Engineer: The starting design is an antibody Fv against a HIRAN domain-containing protein from Lutibacter.

Target: MSGRIKFEDRVFYISVRGIRFENSDGSSRTEYLLKLKPNDKLELVKEPDNIFDKHAVKIVYEKNLQIGYVPKELSSIISEYLESGLRYEIKHLNISRAEIGYRLSCEFNLKFSKEI

Starting design: VH: DVQLQESGPSLVKPSQTLSLTCSVTGDSITSRAWSWIRKFPGNRLEYMGYVSKDGSTYYNPSLKSRISITRDTSKNQYYLDLNSVTTEDTATYYCANGNFDYWGQGTLVTVSA VL: DIVLTQSPATLSVTPGNSVSLSCRASQSVDLFLHWYQQKSHESPRLLIKYASESESGIPSRFRGRGRGTRFRLSINSVETEDFGMYFCQQGYDDHLTFGGGTKLEIK

Modelled complex:
Amino acid sequence: MSGRIKFEDRVFYISVRGIRFENSDGSSRTEYLLKLKPNDKLELVKEPDNIFDKHAVKIVYEKNLQIGYVPKELSSIISEYLESGLRYEIKHLNISRAEIGYRLSCEFNLKFSKEI
Amino acid sequence: DVQLQESGPSLVKPSQTLSLTCSVTGDSITSRAWSWIRKFPGNRLEYMGYVSKDGSTYYNPSLKSRISITRDTSKNQYYLDLNSVTTEDTATYYCANGNFDYWGQGTLVTVSA
Amino acid sequence: DIVLTQSPATLSVTPGNSVSLSCRASQSVDLFLHWYQQKSHESPRLLIKYASESESGIPSRFRGRGRGTRFRLSINSVETEDFGMYFCQQGYDDHLTFGGGTKLEIK
């Protein structure tokens, strides 16, 4: 019954979406990204009540400070991997300043594997 | 270190095309976005547009029908062409990178009959 | 266009005193507000990025603050080298805009 779909070890390239928007409590996603270090711990949190994407996955710092979303085109499969029993690790966190207007981007590799 | 230098005419007649060159040293023209900004008499600054790393452009809507920003990667230069100028285009023209942390010295262009 | 309104237009100060310059945006620009100094016959010089982050080499007497629509640049104990024009600039969208500037002059 269990295990009908085998989840192999996999790495996703993530470009964080929604950075320029405020959180619902008025906090700035940008402000926090400016302070992040490459080794800071980020977590993935599913948001099943999101009216725009039922598979939405938030990216948070310190449990509740959202910095953005997993891209919509990847949200469904990453949501499945989060339920798979595989562990995940965020690697190569890179926060860069855009070439125009100092807009921020945040990118990382999201690695799912049986042994982390 | 990155350095930028504007060159071109200091006097252009109305209805002609203003053409300026920015020469870049210390970095490849394809590694950054590059901008043109102008400063009018009275100290008002106006952003004119950019060319990005991939060659795509953005133009200020107030100039969009008259402006062209291009580059030549072999010469490590980028260019401003502003068509159909009037005396209202008299300004000091600056080249800068896209985030404005490197600027040229500026070149005054006077549009006068 | 996102309009940036700077005030006052001119600020006269005796060296050693402190000043605060205002920039107000017509809509939120979040933290994408940057400050420049321009002295006579020079190019603009970036002082502060992201409202409050000092550019490398900028004296600590320059401090920026704000988020959204209201921003300030403070200069603690103004020095004679600080006189000149100060501009704010928003980078929230591709249509970058500048404020009208504040002239800082000796009283």

How does it sit?

Analyst: All structures and outcomes here are computed, so experiments might show something different. H: and L: mark the binder's heavy and light chains, target residues have no prefix, and numbering is sequential along each chain.

Both chains grip the target's R97 to L104 stretch, with Y102 at the centre. The light chain also reaches E22, S28 and the helical residues T30, E31 and L34. Each trial alters the template, meaning the best design so far.

Engineer: In CDR-L2, L:E53 forms a salt bridge with R97. Is L:E53->M enhancing, neutral or detrimental for affinity?

Analyst: Enhancing, as predicted, and it becomes the template. Methionine gives up the bridge and rests against the target's L34. Hydrophobic contact is probably worth more here than the charge pair.

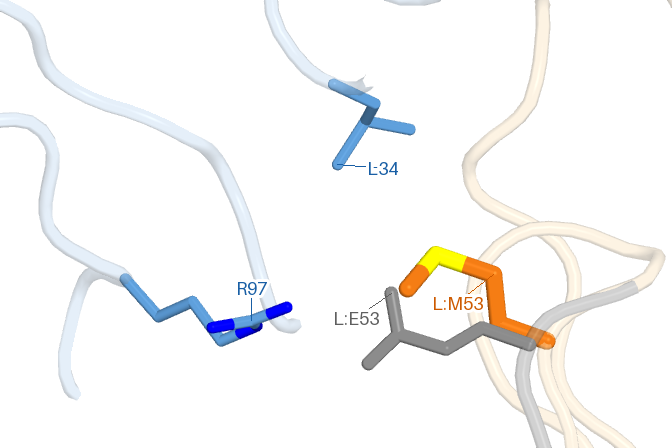
L:E53->M, with the old side chain gray, the new one orange, and target residues L34 and R97 blue. The close-ups each come from a single predicted structure, whose polar contacts are dashed; a bond that most other predictions lack is treated as absent in the text.

Engineer: L:F32 in CDR-L1 lies against R20, T30, Y102 and R103. How would L:F32->Y affect the interaction?

Analyst: It is predicted to strengthen it, and the change is kept. The ring retains those neighbours and hydrogen-bonds to T30, so the hydroxyl likely adds a polar anchor without sacrificing packing. L:R67 also gains a salt bridge with E31.

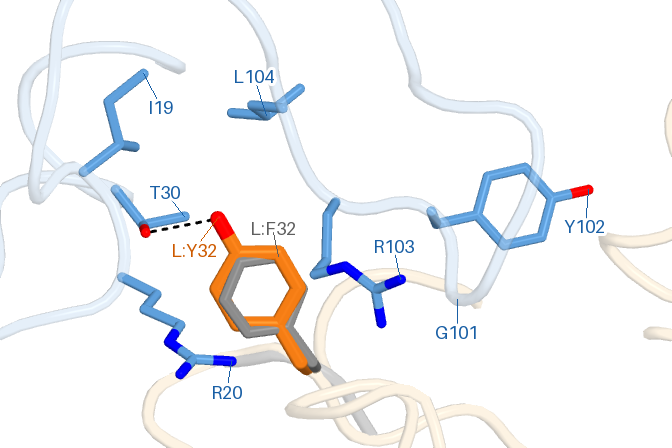
L:F32->Y among target residues including R20, T30, Y102 and R103.

Engineer: In CDR-H3, H:G98 grazes E99, I100 and G101, while H:N99 hydrogen-bonds to the backbone of A98, E99, G101 and Y102. True or false: H:G98->L/H:N99->D would cost binding.

Analyst: True, the predicted loss is large, and the template stands. Leucine contacts E99 and I100. Aspartate pairs with R97 and holds Y102, but most of asparagine's backbone bonds disappear. That loss or crowding by leucine could be responsible.

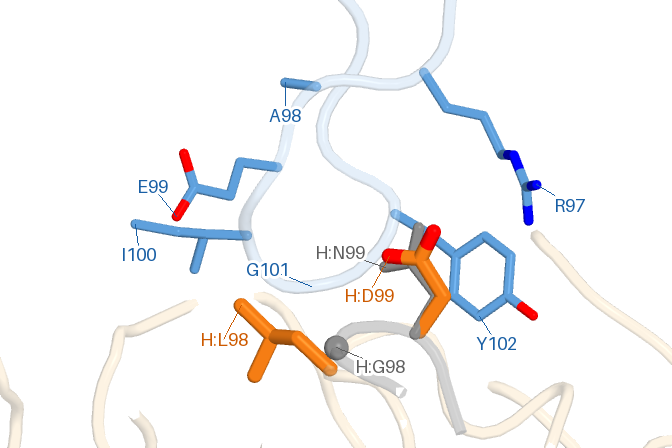
H:G98->L/H:N99->D beside target residues R97 through Y102.

Engineer: H:N99 still has those bonds, and the backbone of L:G91 in CDR-L3 bonds to R103. Is H:N99->R/L:G91->Q favourable for binding?

Analyst: Yes, favourable in the predictions, and both enter the template. Arginine forms a salt bridge with E99 and bonds to the backbone of R97 and A98, despite R97's like charge. Glutamine meets G101 and bonds to Y102's backbone.

Nearby, H:G98 gains a backbone bond with G101, and H:F100 and L:Y36 engage Y102, while H:D101 and L:H34 lose hydrogen bonds. The target loop seems better seated, though neither change can take sole credit.

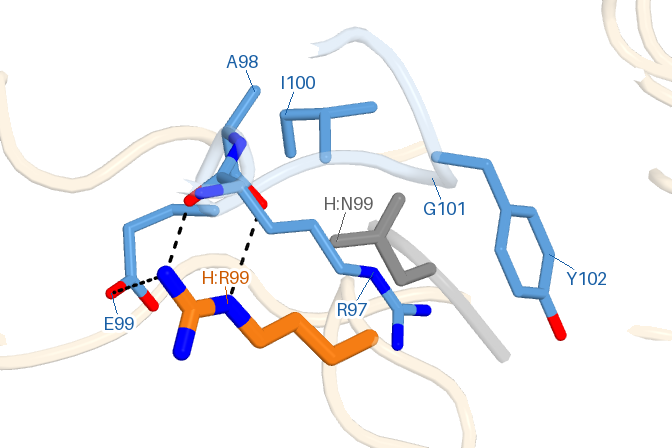
H:N99->R beside target residues R97 through Y102.

Engineer: H:R99 now holds R97, A98 and E99. Is binding lost with H:R99->E?

Analyst: Yes, predicted binding declines sharply, so arginine stays. Glutamate touches R97 and Y102, but the bridge to E99 goes, and H:F100 and L:Y36 release Y102. An acid probably sits poorly near the target's E99.

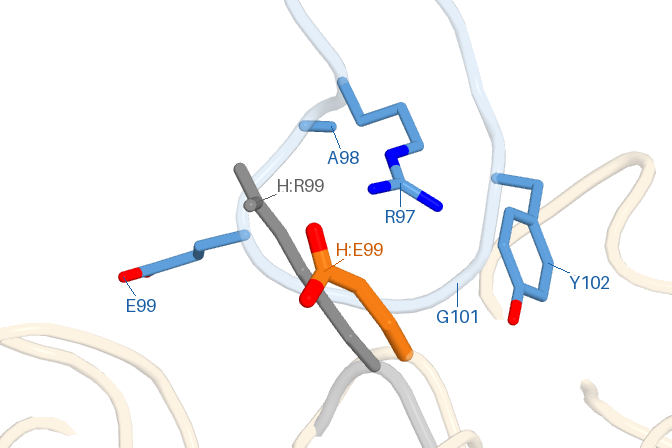
H:R99->E with target residues including R97, E99 and Y102.

Engineer: L:D93 in CDR-L3 only brushes R20 and R103. How would you classify L:D93->T?

Analyst: Detrimental to modelled affinity, and it is dropped. Threonine is just as peripheral, so the contacts don't explain it. Aspartate may attract those arginines from a distance.

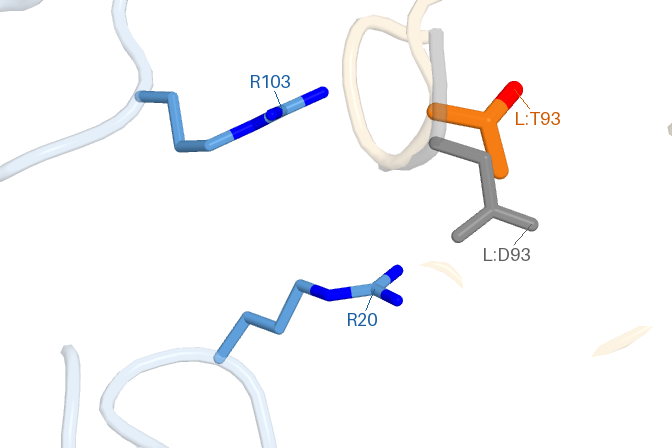
L:D93->T near the target's R20 and R103.

Engineer: H:F100 in CDR-H3 rests on G101 and Y102. What would H:F100->L do to the interaction?

Analyst: It is expected to weaken it greatly, so phenylalanine remains. Leucine makes no lasting target contact, and the bond from L:Y36 to Y102 goes. The larger ring probably keeps Y102 in position.

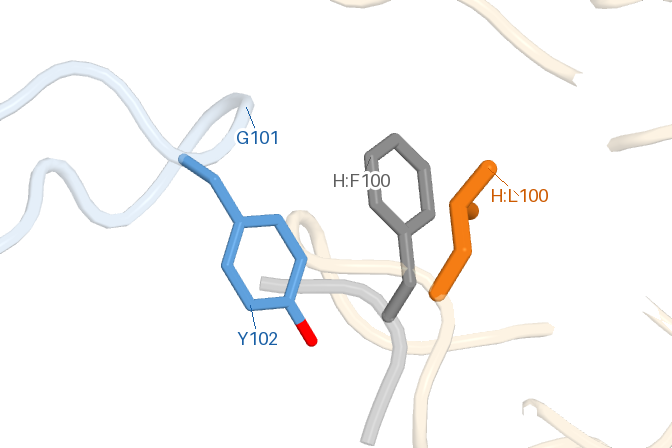
H:F100->L near the target's G101 and Y102.

Engineer: H:Y50 in CDR-H2 touches I100, while L:Y32 contacts R20 and Y102 and bonds to T30. True or false: H:Y50->H/L:Y32->F would give up some binding.

Analyst: True, computed binding falls steeply, and neither is kept. Histidine still touches I100. Phenylalanine meets R20, T30 and R103, but loses the T30 bond and the Y102 contact. The earlier result at L:32 suggests the hydroxyl matters; histidine's share is unknown.

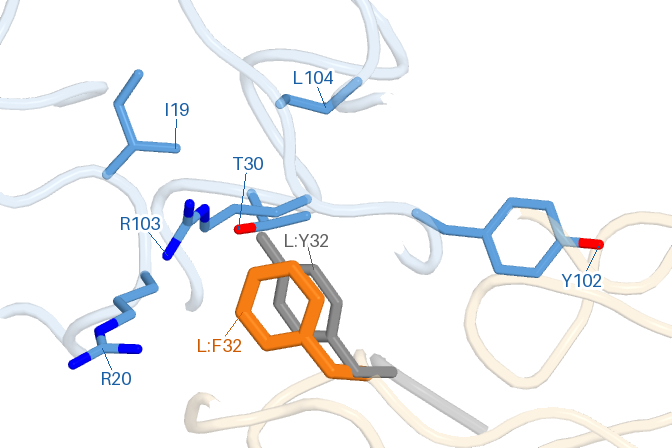
L:Y32->F among target residues including R20, T30, Y102 and R103.

Engineer: L:Y50 in CDR-L2 nestles against the target's L34, Y102 and L104, bonding to Y102's backbone. Is L:Y50->F a favourable change?

Analyst: No, it is predicted to be unfavourable, and tyrosine stays. Phenylalanine preserves the packing but cannot make the hydrogen bond, which is the likely cost. H:R99 also loses its bridge to E99.

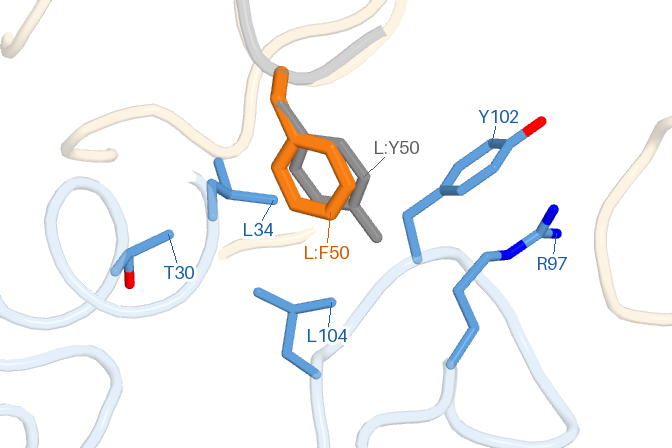
L:Y50->F with target residues including L34, Y102 and L104.

Engineer: Back to L:Y32, lying across R20, T30 and Y102. Is binding lost with L:Y32->N?

Analyst: Yes, modelled binding drops a long way, and the template holds. Asparagine merely skims T30. Polarity alone seems insufficient without a ring to span this surface.

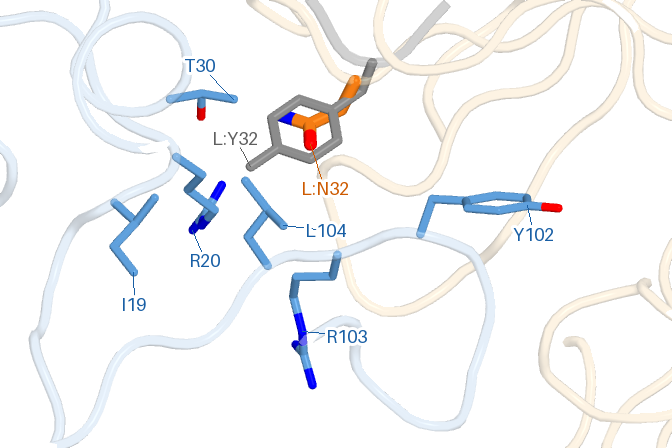
L:Y32->N among target residues including R20, T30 and Y102.

Engineer: H:S31 in CDR-H1 hardly reaches E99. Is H:S31->G enhancing, neutral or detrimental?

Analyst: About neutral in the predictions, so the template keeps serine. Glycine is similarly remote from E99, suggesting this side chain contributes little.

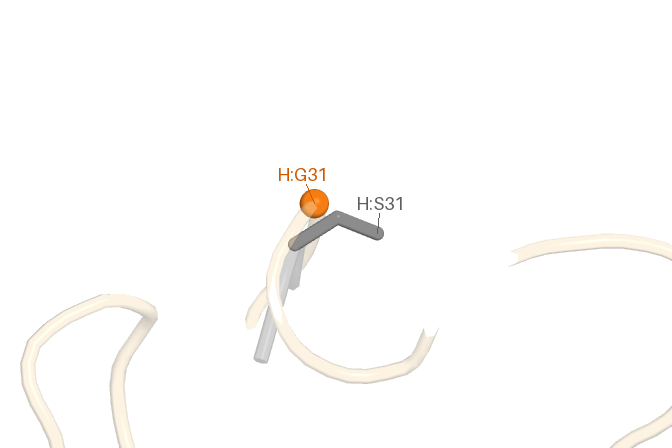
H:S31->G, with no target residue close enough to draw.

Engineer: L:Y50 links the target's L34, Y102 and L104. How would L:Y50->H alter the interaction?

Analyst: It would weaken it markedly, by prediction, and is discarded. Histidine keeps only the packing against Y102, and the binder shifts on the target. The smaller, more polar ring probably cannot cover the leucines.

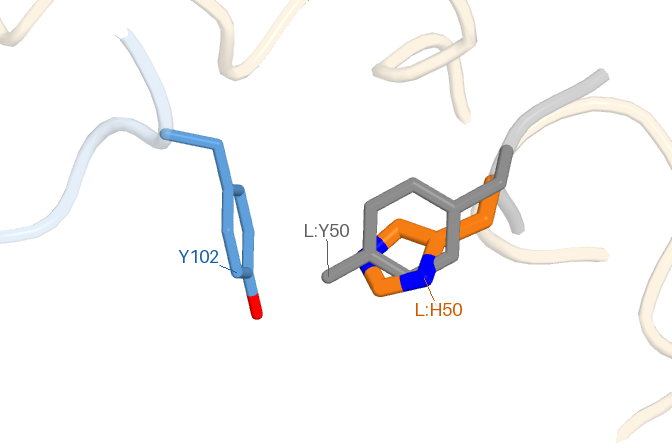
L:Y50->H beside the target's Y102, with the old binder laid onto the new pose.

Engineer: H:F100 leans on G101 and Y102. True or false: H:F100->H would cost binding.

Analyst: True, predicted binding is reduced, and the template is unchanged. Histidine finds no stable contact, and L:Y36 again lets go of Y102. Aromatic character apparently needs phenylalanine's size or hydrophobicity too.

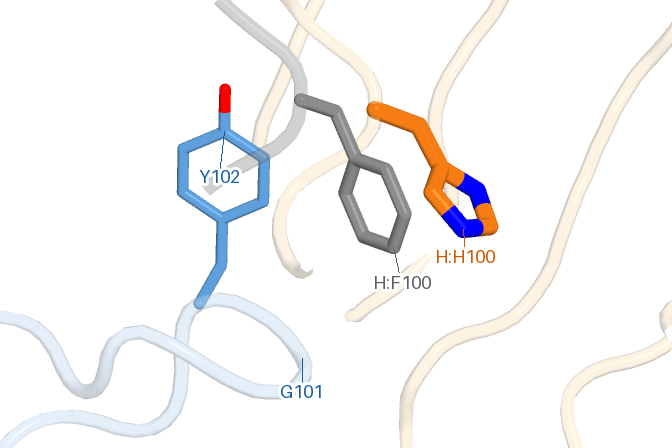
H:F100->H near the target's G101 and Y102.

Engineer: H:G98 bonds to G101, backbone to backbone. Would H:G98->Y be favourable?

Analyst: No, strongly unfavourable as modelled, so glycine stays. Tyrosine presses against I100 and G101, but the backbone bond vanishes and H:A33 loses E99 and I100. Bulk here probably prevents close approach, consistent with the earlier trial containing leucine.

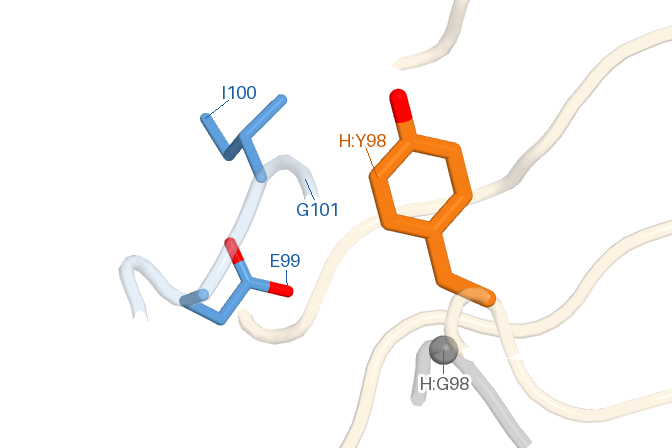
H:G98->Y beside the target's E99, I100 and G101.

Engineer: H:R99 pairs with E99 and bonds to R97 and A98. Does binding decline with H:R99->A?

Analyst: Yes, it is predicted to, and arginine is retained. Alanine offers only its backbone, bonding to Y102. The penalty is milder than with glutamate, perhaps because alanine removes the attraction to E99 without adding repulsion.

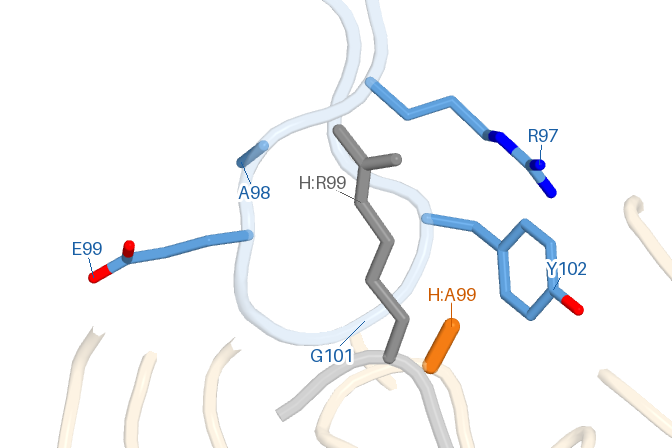
H:R99->A with target residues including R97, A98, E99 and Y102.

Engineer: L:Y92 in CDR-L3 lies along R20 and bonds to its backbone. How would you class L:Y92->S?

Analyst: Detrimental to computed affinity, so it is not adopted. Serine scarcely contacts R20. It has a hydroxyl, but probably lacks the reach to use it.

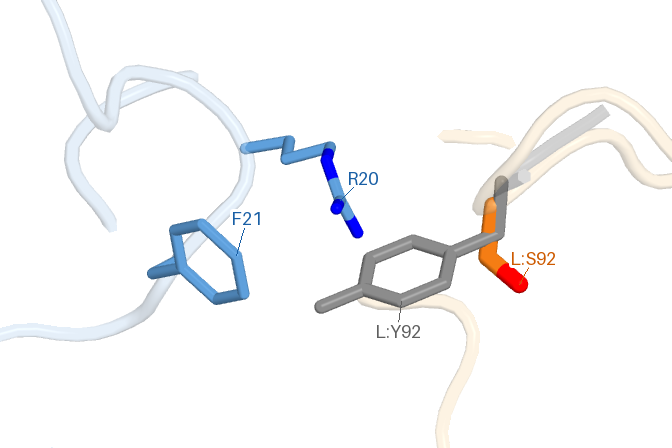
L:Y92->S beside the target's R20 and F21.

Engineer: H:F100 contacts G101 and Y102, whereas L:H95 in CDR-L3 has no persistent target partner. How would H:F100->L/L:H95->N affect the interaction?

Analyst: It is predicted to weaken it, and neither carries forward. Neither new residue holds the target, and the missing ring is the likely cause. The loss is smaller than with leucine alone, but no contact at L:N95 explains that.

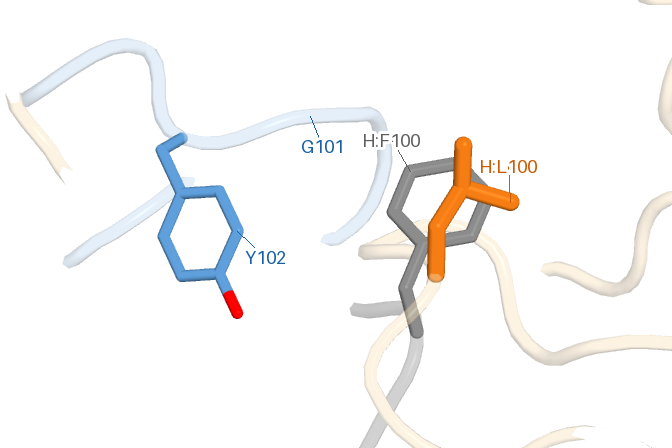
H:F100->L, from the paired change, near the target's G101 and Y102.

Engineer: Which design is best overall?

Analyst: The template carrying L:E53->M/L:F32->Y/H:N99->R/L:G91->Q. It is predicted to bind far better than the start, with a confidently modelled interface.

Final design: VH: DVQLQESGPSLVKPSQTLSLTCSVTGDSITSRAWSWIRKFPGNRLEYMGYVSKDGSTYYNPSLKSRISITRDTSKNQYYLDLNSVTTEDTATYYCANGRFDYWGQGTLVTVSA VL: DIVLTQSPATLSVTPGNSVSLSCRASQSVDLYLHWYQQKSHESPRLLIKYASMSESGIPSRFRGRGRGTRFRLSINSVETEDFGMYFCQQQYDDHLTFGGGTKLEIK

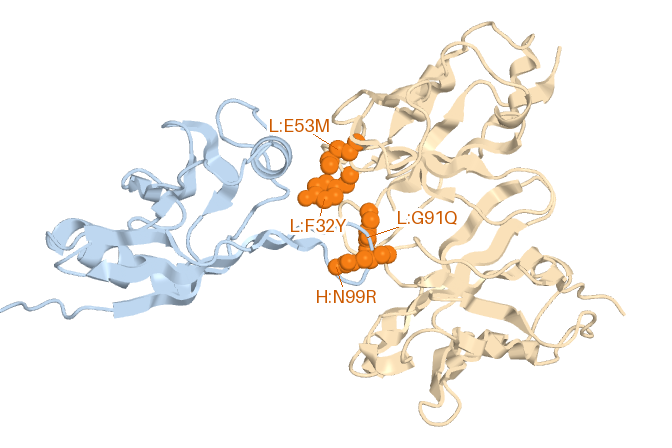
The whole final complex, with the target pale blue, the binder pale orange, and side chains that differ from the start as orange spheres.

Engineer: What does this target want from a binder?

Analyst: The predictions favour enclosing Y102 and hydrogen-bonding to the backbone of its loop. That means glycine at H:98 for close approach, phenylalanine at H:100 for packing, and arginine at H:99 facing E99, accompanied by glutamine at L:91, which is untested alone.

They also favour tyrosines at L:32, L:50 and L:92, each combining packing with a hydrogen bond, along with hydrophobic methionine at L:53 against the target's L34 and aspartate at L:93. They argue against bulk at H:98, an acid or a very short side chain at H:99, smaller residues at H:100, and stripping those tyrosines of their rings or hydroxyls.